The target is a paired amphipathic helix protein from Schizophyllaceae, or possibly one domain of it.

Target sequence: MDQRAAHTSRDESTSSRGPPPTPPLGTDLDVSDALSYLDTVKACFRDRPEVYREFLDAMKDLKNQSIDIRQCVDRVVELFRGYPDLIVGFNVFLPRGSILDPNTFAVVRLPGS

Starting nanobody, numbered sequentially along the chain: QVQLQESGGGLVQAGGSLRLSCAASGSSIRILFAGWYRQAPGKQRELVAVITSGEIIYADSVKGRFTISRDNAKNTVYLQMDSLRPEDTAVYYCNALIGRPGWRLYWGQGTQVTVSS

Predicted complex (target, then binder):
Amino acid sequence: MDQRAAHTSRDESTSSRGPPPTPPLGTDLDVSDALSYLDTVKACFRDRPEVYREFLDAMKDLKNQSIDIRQCVDRVVELFRGYPDLIVGFNVFLPRGSILDPNTFAVVRLPGS
Amino acid sequence: QVQLQESGGGLVQAGGSLRLSCAASGSSIRILFAGWYRQAPGKQRELVAVITSGEIIYADSVKGRFTISRDNAKNTVYLQMDSLRPEDTAVYYCNALIGRPGWRLYWGQGTQVTVSS
Repeated sequence: MDQRAAHTSRDESTSSRGPPPTPPLGTDLDVSDALSYLDTVKACFRDRPEVYREFLDAMKDLKNQSIDIRQCVDRVVELFRGYPDLIVGFNVFLPRGSILDPNTFAVVRLPGS
Repeated sequence: QVQLQESGGGLVQAGGSLRLSCAASGSSIRILFAGWYRQAPGKQRELVAVITSGEIIYADSVKGRFTISRDNAKNTVYLQMDSLRPEDTAVYYCNALIGRPGWRLYWGQGTQVTVSS
């Protein structure tokens, strides 16, 4: 029985190179996704810079735990009224276990994850 | 520019299985998350399952029976539906948030699932 040497597995798996960088913000997004979102928000409200500043304030308040996720989402939904894509895009900044539901604009949490 | 197309719906007997597919058309797309929703006659559309790169959420009514998955190479999201019940009868919709550039949420047109007793 001739066994041809097994094919060397490709080493382009994670064992051949270091893992890709993980996103620092949100649950499943990389850094460039977060930066792209922020650029998009800033451009959308170029003529109303107070909206962008208030958005940044909401994110700061969430990070500092001055408001909870629901309070932050409520502020973002109101700030971005009329811009549903930006509202849903805020998922970039939600901690693991929370998703902003595109159907209701409400936060959905994984219990006990 | 991006379009979501559901397929795989149909008529099935209770206890049966179906696999729904949601294919995103377009070049150089990045799906940030995707989900399946359903709307039964006379009811509001409700979440069934959502998948991100690291997390999956199911509605309580489908846990253990439905499985969401994705194939990034094909830009396709799947819903495997096992142990189907008549109350699973609905139009099933997929959605996907497509990022850079554009940051847009897309919804599919829906596919009918009918579970007979």

All structures and changes in binding described here are computed predictions rather than measurements.

The first variant changes binder Gly54 to His in CDR2 and is predicted to bind about as tightly as the starting design, which remains the baseline. The glycine only grazes target Asp28. The histidine hydrogen-bonds to target Arg96, but through its backbone, which requires no particular side chain.

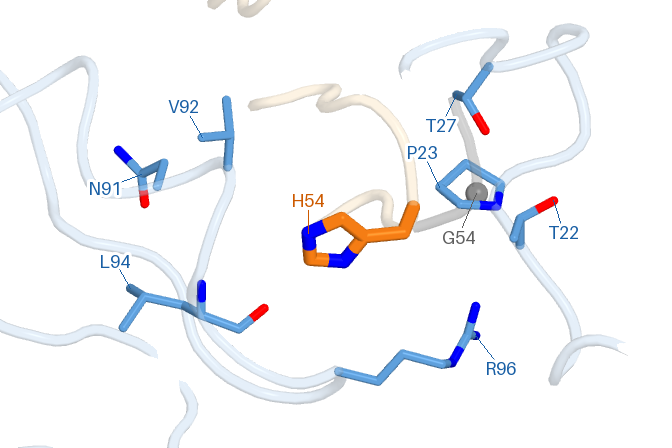
Binder Gly54 to His near target Leu94 and Arg96, with the old side chain gray, the new one orange and target residues blue. The close-ups each come from a single predicted structure, whose polar contacts are dashed; the text follows the consensus of the predictions, so the two can differ.

With Leu32 changed to Phe in CDR1, the nanobody is predicted to bind more tightly, and this becomes the baseline. Leucine hardly reaches target Leu29 and Asp33, whereas phenylalanine rests against target Asn91 and Val92. The larger, flat ring probably covers helical surface that leucine leaves open.

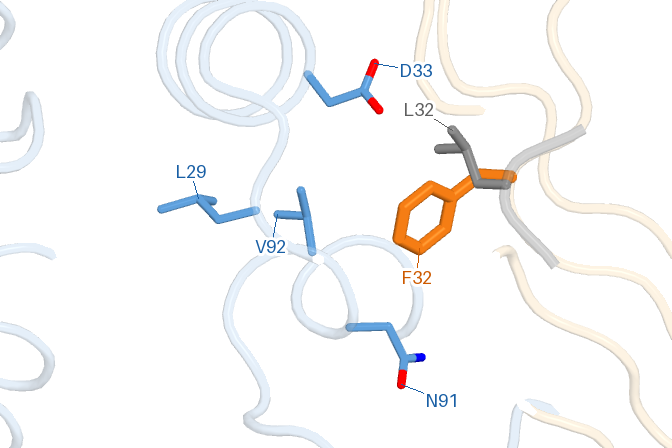
Binder Leu32 to Phe, with target Leu29, Asp33, Asn91 and Val92.

Changing Gly54 to Arg leaves predicted binding about the same, so the edit is not kept. In this baseline, glycine already makes the backbone hydrogen bond to target Arg96. Arginine adds packing against that residue, but binder Glu55 loses its own, which looks like an even trade.

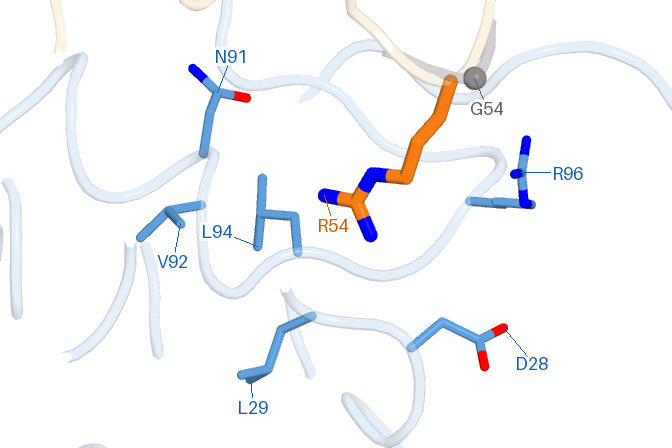
Binder Gly54 to Arg, with target Asp28, Leu94 and Arg96.

The next variant combines Ser53 to Arg in CDR2 with Asn95 to Ala in CDR3, and is predicted to bind more tightly. Both edits carry forward. Where serine only brushes target Asp28, arginine lies against target Leu94 and hydrogen-bonds to the backbone of Asn91, Leu94 and Ser98. Its long side chain ends in a guanidinium group well suited to backbone carbonyls. Ala95 gives up a faint contact with target Pro102. Elsewhere, binder Tyr37 and Arg45 gain packing on target Asp101 and Asn103, respectively. The contacts point toward Arg53, but this variant cannot separate the two edits.

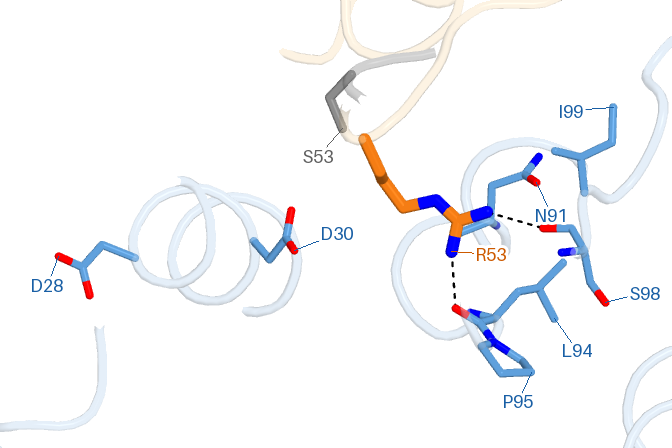
Binder Ser53 to Arg, with target Asn91, Leu94 and Ser98.

On this baseline, Gly54 to Arg gives a nanobody predicted to bind more weakly, and glycine stays. The arginine reaches the backbone of target Leu94, where glycine has no steady contact, but it also puts a positive charge beside target Arg96. Binder Arg53 loses its bond to target Asn91, and binder Val50 leaves target Ile99. Repulsion and disturbed neighbors plausibly outweigh the gain.

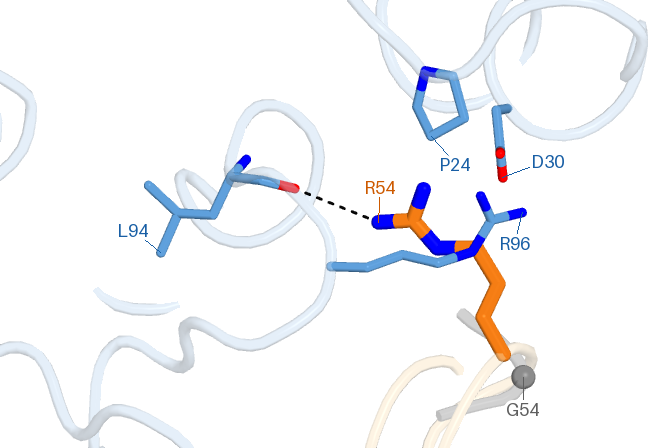
Binder Gly54 to Arg, with target Asp30, Leu94 and Arg96.

A variant with Arg53 changed to Leu is predicted to bind more weakly and is dropped. Leucine finds a hydrophobic partner in target Leu29, but its side chain cannot replace the hydrogen bonds to the target backbone. Packing alone appears a poor substitute here.

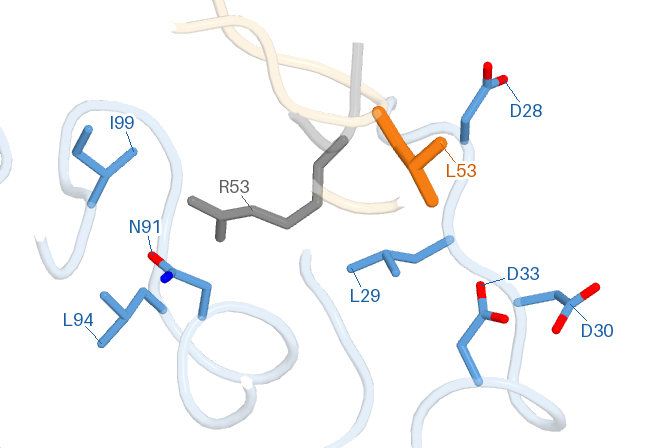
Binder Arg53 to Leu, with target Leu29, Asn91 and Leu94.

In CDR3, Gly102 to Val weakens predicted binding, leaving the baseline unchanged. Glycine skims target Thr40, and valine does little more at Ser36 and Thr40. Binder Arg104 and Leu105 gain some packing, but Arg53 loses its bonds to target Asn91 and Leu94. The branched side chain may alter the loop enough to shift how the nanobody sits.

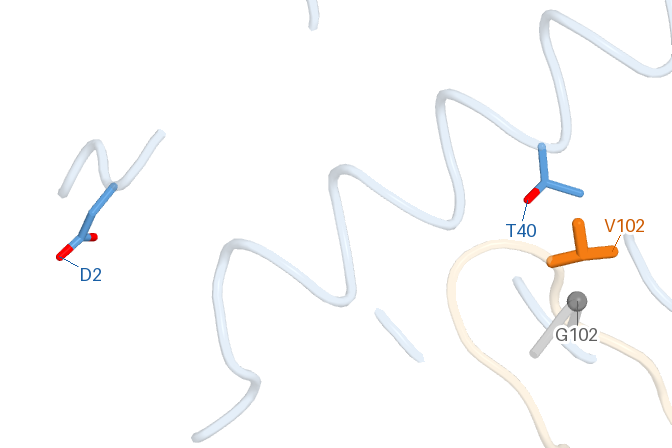
Binder Gly102 to Val, with target Asp2 and Thr40.

With Gly102 changed to Pro, the nanobody is predicted to bind far more weakly, and the edit is discarded. Proline makes firmer contact with target Thr40, yet binder Arg30 and Phe32 lose their packing on target Asp33, as Arg53 does on target Leu94. Proline restricts the backbone and removes its amide hydrogen, so a distorted CDR3 is a likely cause.

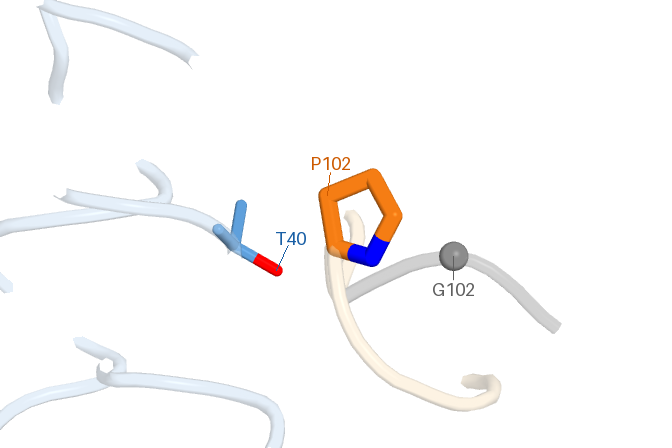
Binder Gly102 to Pro beside target Thr40, with the old binder laid onto the new pose.

Val50 to Asp, in CDR2, yields a variant predicted to bind more weakly, so valine remains. Both residues touch target Ile99, but a carboxylate against a hydrophobic side chain probably pays for the water it sheds. Binder Phe33 also loses Ile99, and binder Tyr37 loses both its hydrogen bond and its packing with target Asp101. Gains at binder Arg100 and Trp103 apparently do not compensate.

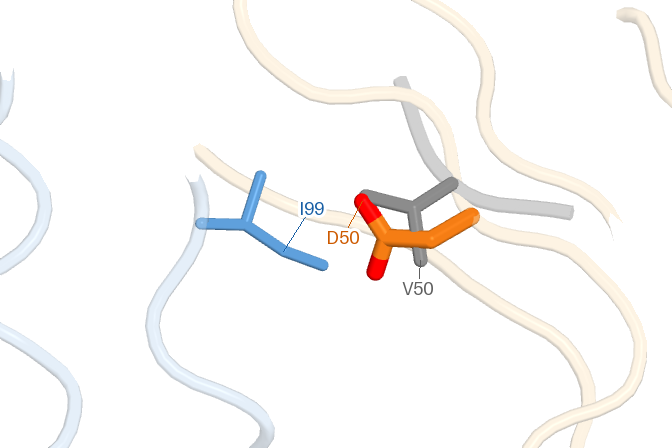
Binder Val50 to Asp, with target Ile99.

Changing Arg53 to Val makes predicted binding weaker, and the baseline keeps arginine. Valine makes no lasting target contact. Short and nonpolar, it seems to have neither the reach nor the donors needed for the target backbone around Leu94.

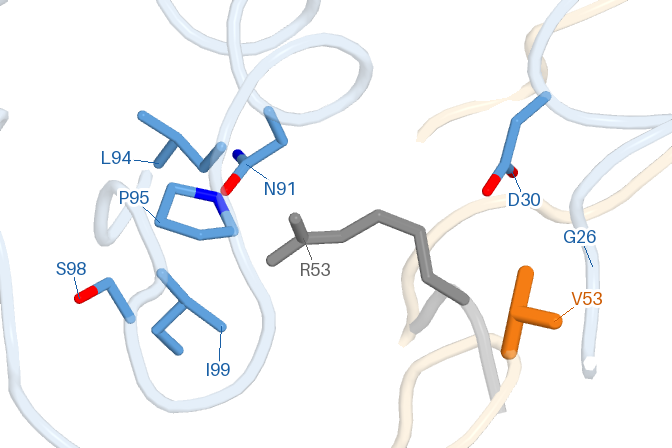
Binder Arg53 to Val, with target Asn91, Leu94 and Ser98.

Pairing Arg53 to Asp with Arg100 to His in CDR3 produces a variant predicted to bind more weakly, and neither edit is kept. Aspartate loses the contacts of Arg53, as expected of an acceptor offered to backbone carbonyls. At position 100, a hydrogen bond to target Ser32 is exchanged for one to Asp33. The loss at 53 fits the leucine and valine results, though the histidine may contribute too.

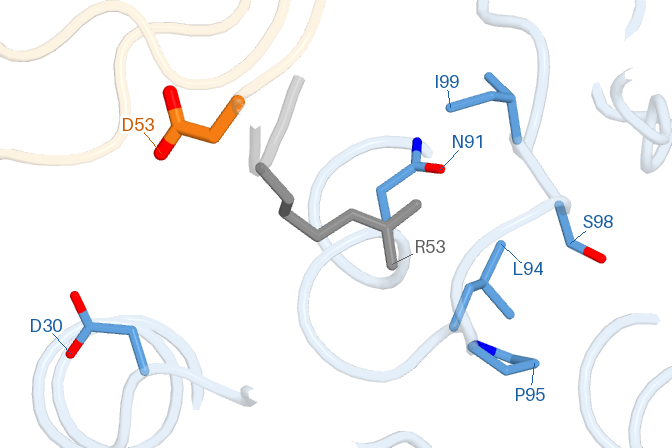
Binder Arg53 to Asp, with target Asp30, Asn91, Leu94 and Ser98.

After Ile98 is changed to Leu in CDR3, the nanobody is predicted to bind more tightly and becomes the baseline. Neither residue holds a steady target contact, so direct contacts do not explain the gain. Elsewhere, salt bridges form between binder Glu55 and target Arg96, and between binder Arg100 and target Asp33. Moving the side-chain branch away from the backbone may let the loop settle more favorably.

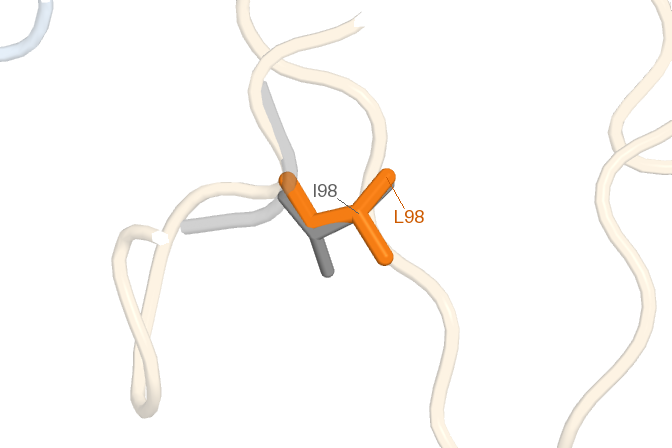
Binder Ile98 to Leu, with no target residue close enough to be drawn.

Phe33 to Ile in CDR1, together with Gly54 to Arg, makes little difference to predicted binding, and the baseline stands. Isoleucine keeps target Pro102 but loses Ile99, which binder Thr52 picks up. Arg54 now lies against target Asp28 and bonds to its backbone. Meanwhile, binder Arg53 loses its bonds to target Asn91 and Leu94, and the Glu55 salt bridge breaks. Gains and losses seem to cancel, though neither edit can be judged alone.

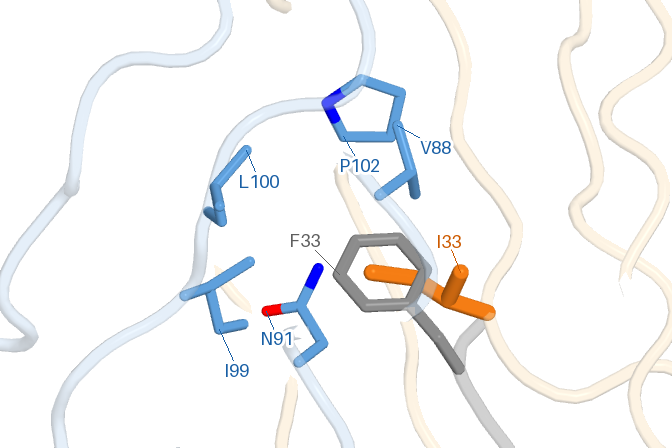
Binder Phe33 to Ile, with target Val88, Ile99 and Pro102.

Reverting Ala95 to Asn gives a variant predicted to bind about as tightly as the baseline, which retains alanine. Asparagine recovers only its light touch on target Pro102. This suggests that Ser53 to Arg supplies most of the benefit of the earlier paired edit.

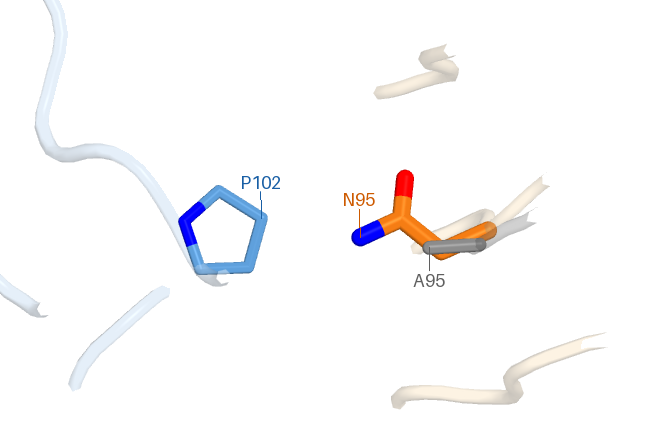
Binder Ala95 to Asn, with target Pro102.

With Arg100 changed to Leu, predicted binding is weaker, and the variant is set aside. Arginine lies along target Ser32 and Ser36 and forms a salt bridge with Asp33. Leucine keeps none of this, and binder Glu55 also loses its bridge to target Arg96. This polar, acidic helix face appears to prefer a long, positively charged partner.

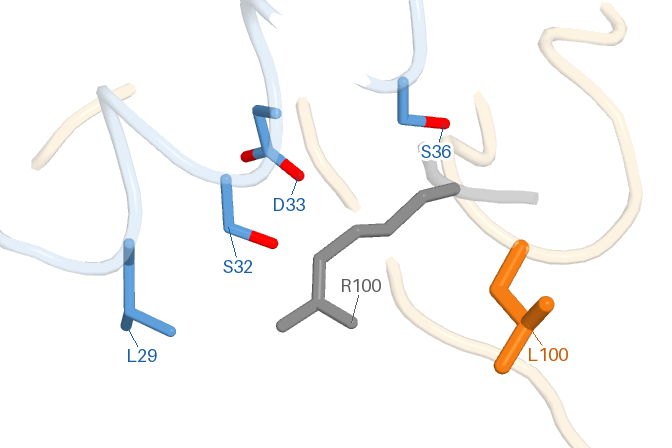
Binder Arg100 to Leu, with target Ser32, Asp33 and Ser36.

Gly54 to Arg, made alone on the Leu98 baseline, gives a nanobody predicted to bind more weakly and is not retained. Unlike glycine, the arginine hydrogen-bonds to target Leu94 and Arg96. However, binder Arg53 trades its bonds to target Asn91 and Leu94 for salt bridges with Asp30 and Asp33, and binder Val50 again loses target Ile99. The adjacent arginines may compete for position, which would also explain why this edit is tolerated beside Ser53.

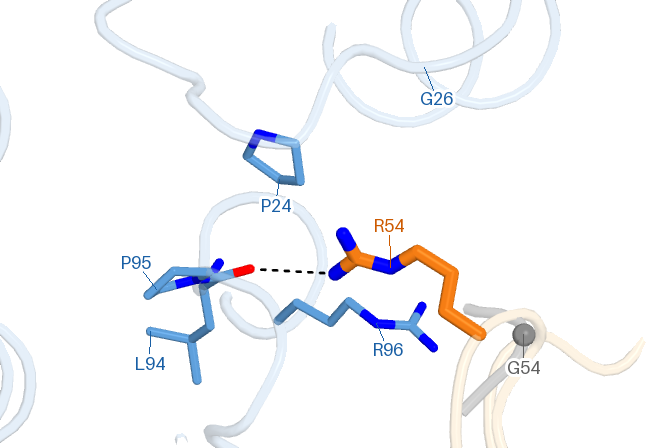
Binder Gly54 to Arg, with target Leu94, Pro95 and Arg96.

Gly102 to Asp leaves predicted binding essentially unchanged, and the baseline keeps glycine. Both residues merely graze target Thr40. Glycine is therefore not essential, and the trouble with valine and proline more likely lies in their backbone preferences.

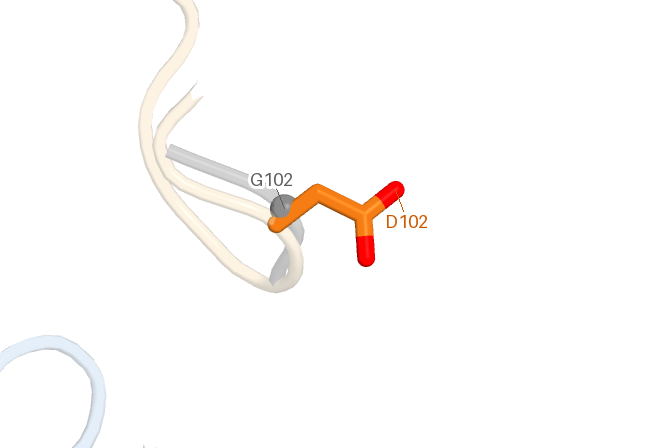
Binder Gly102 to Asp, with no target residue close enough to be drawn.

The best design overall carries Leu32 to Phe, Ser53 to Arg, Asn95 to Ala and Ile98 to Leu. It is predicted to bind far more tightly than the starting nanobody, with a confidently modelled interface.

Final sequence: QVQLQESGGGLVQAGGSLRLSCAASGSSIRIFFAGWYRQAPGKQRELVAVITRGEIIYADSVKGRFTISRDNAKNTVYLQMDSLRPEDTAVYYCAALLGRPGWRLYWGQGTQVTVSS

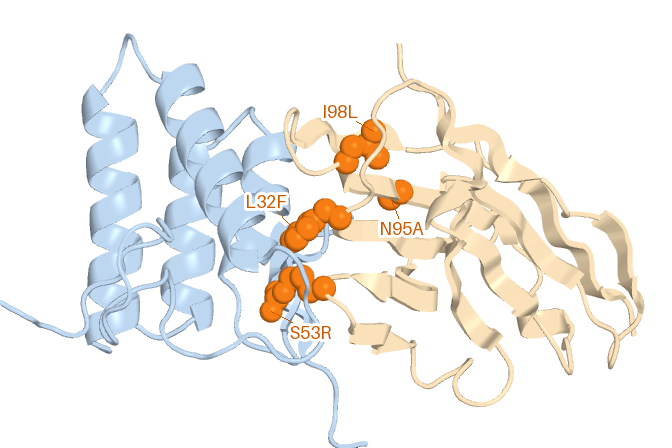
The final complex, with the target pale blue, the binder pale orange and side chains that differ from the start as orange spheres.

For this target, the predictions favor a hydrophobic center surrounded by well-placed polar groups. Binder Phe32 supplies an aromatic ring for target Asn91 and Val92, while binder Phe33, Val50 and Ile57 gather around target Ile99. Position 53 does best with arginine, a long donor that reaches the target backbone at Asn91 and Leu94. Position 100 favors a positive charge facing target Asp33, and leucine is preferred to isoleucine at 98, apparently indirectly.

Other modelled contacts go untested by edits. Binder Arg30, Glu55 and Arg104 pair with target Asp33, Arg96 and Asp85, respectively. Binder Trp103 sits against target Ser36, Tyr37 and Gly89, and binder Leu97 and Leu105 cover the target helix around Asp85 and Val88. Framework residues Tyr37, Arg45 and Trp107 hold the target from Asp101 to Asn103.

The predictions disfavor aspartate at binder position 50, nonpolar replacements at 53 or 100, an arginine at 54 beside Arg53, and valine or proline at 102. They also suggest judging any new contact against those it displaces.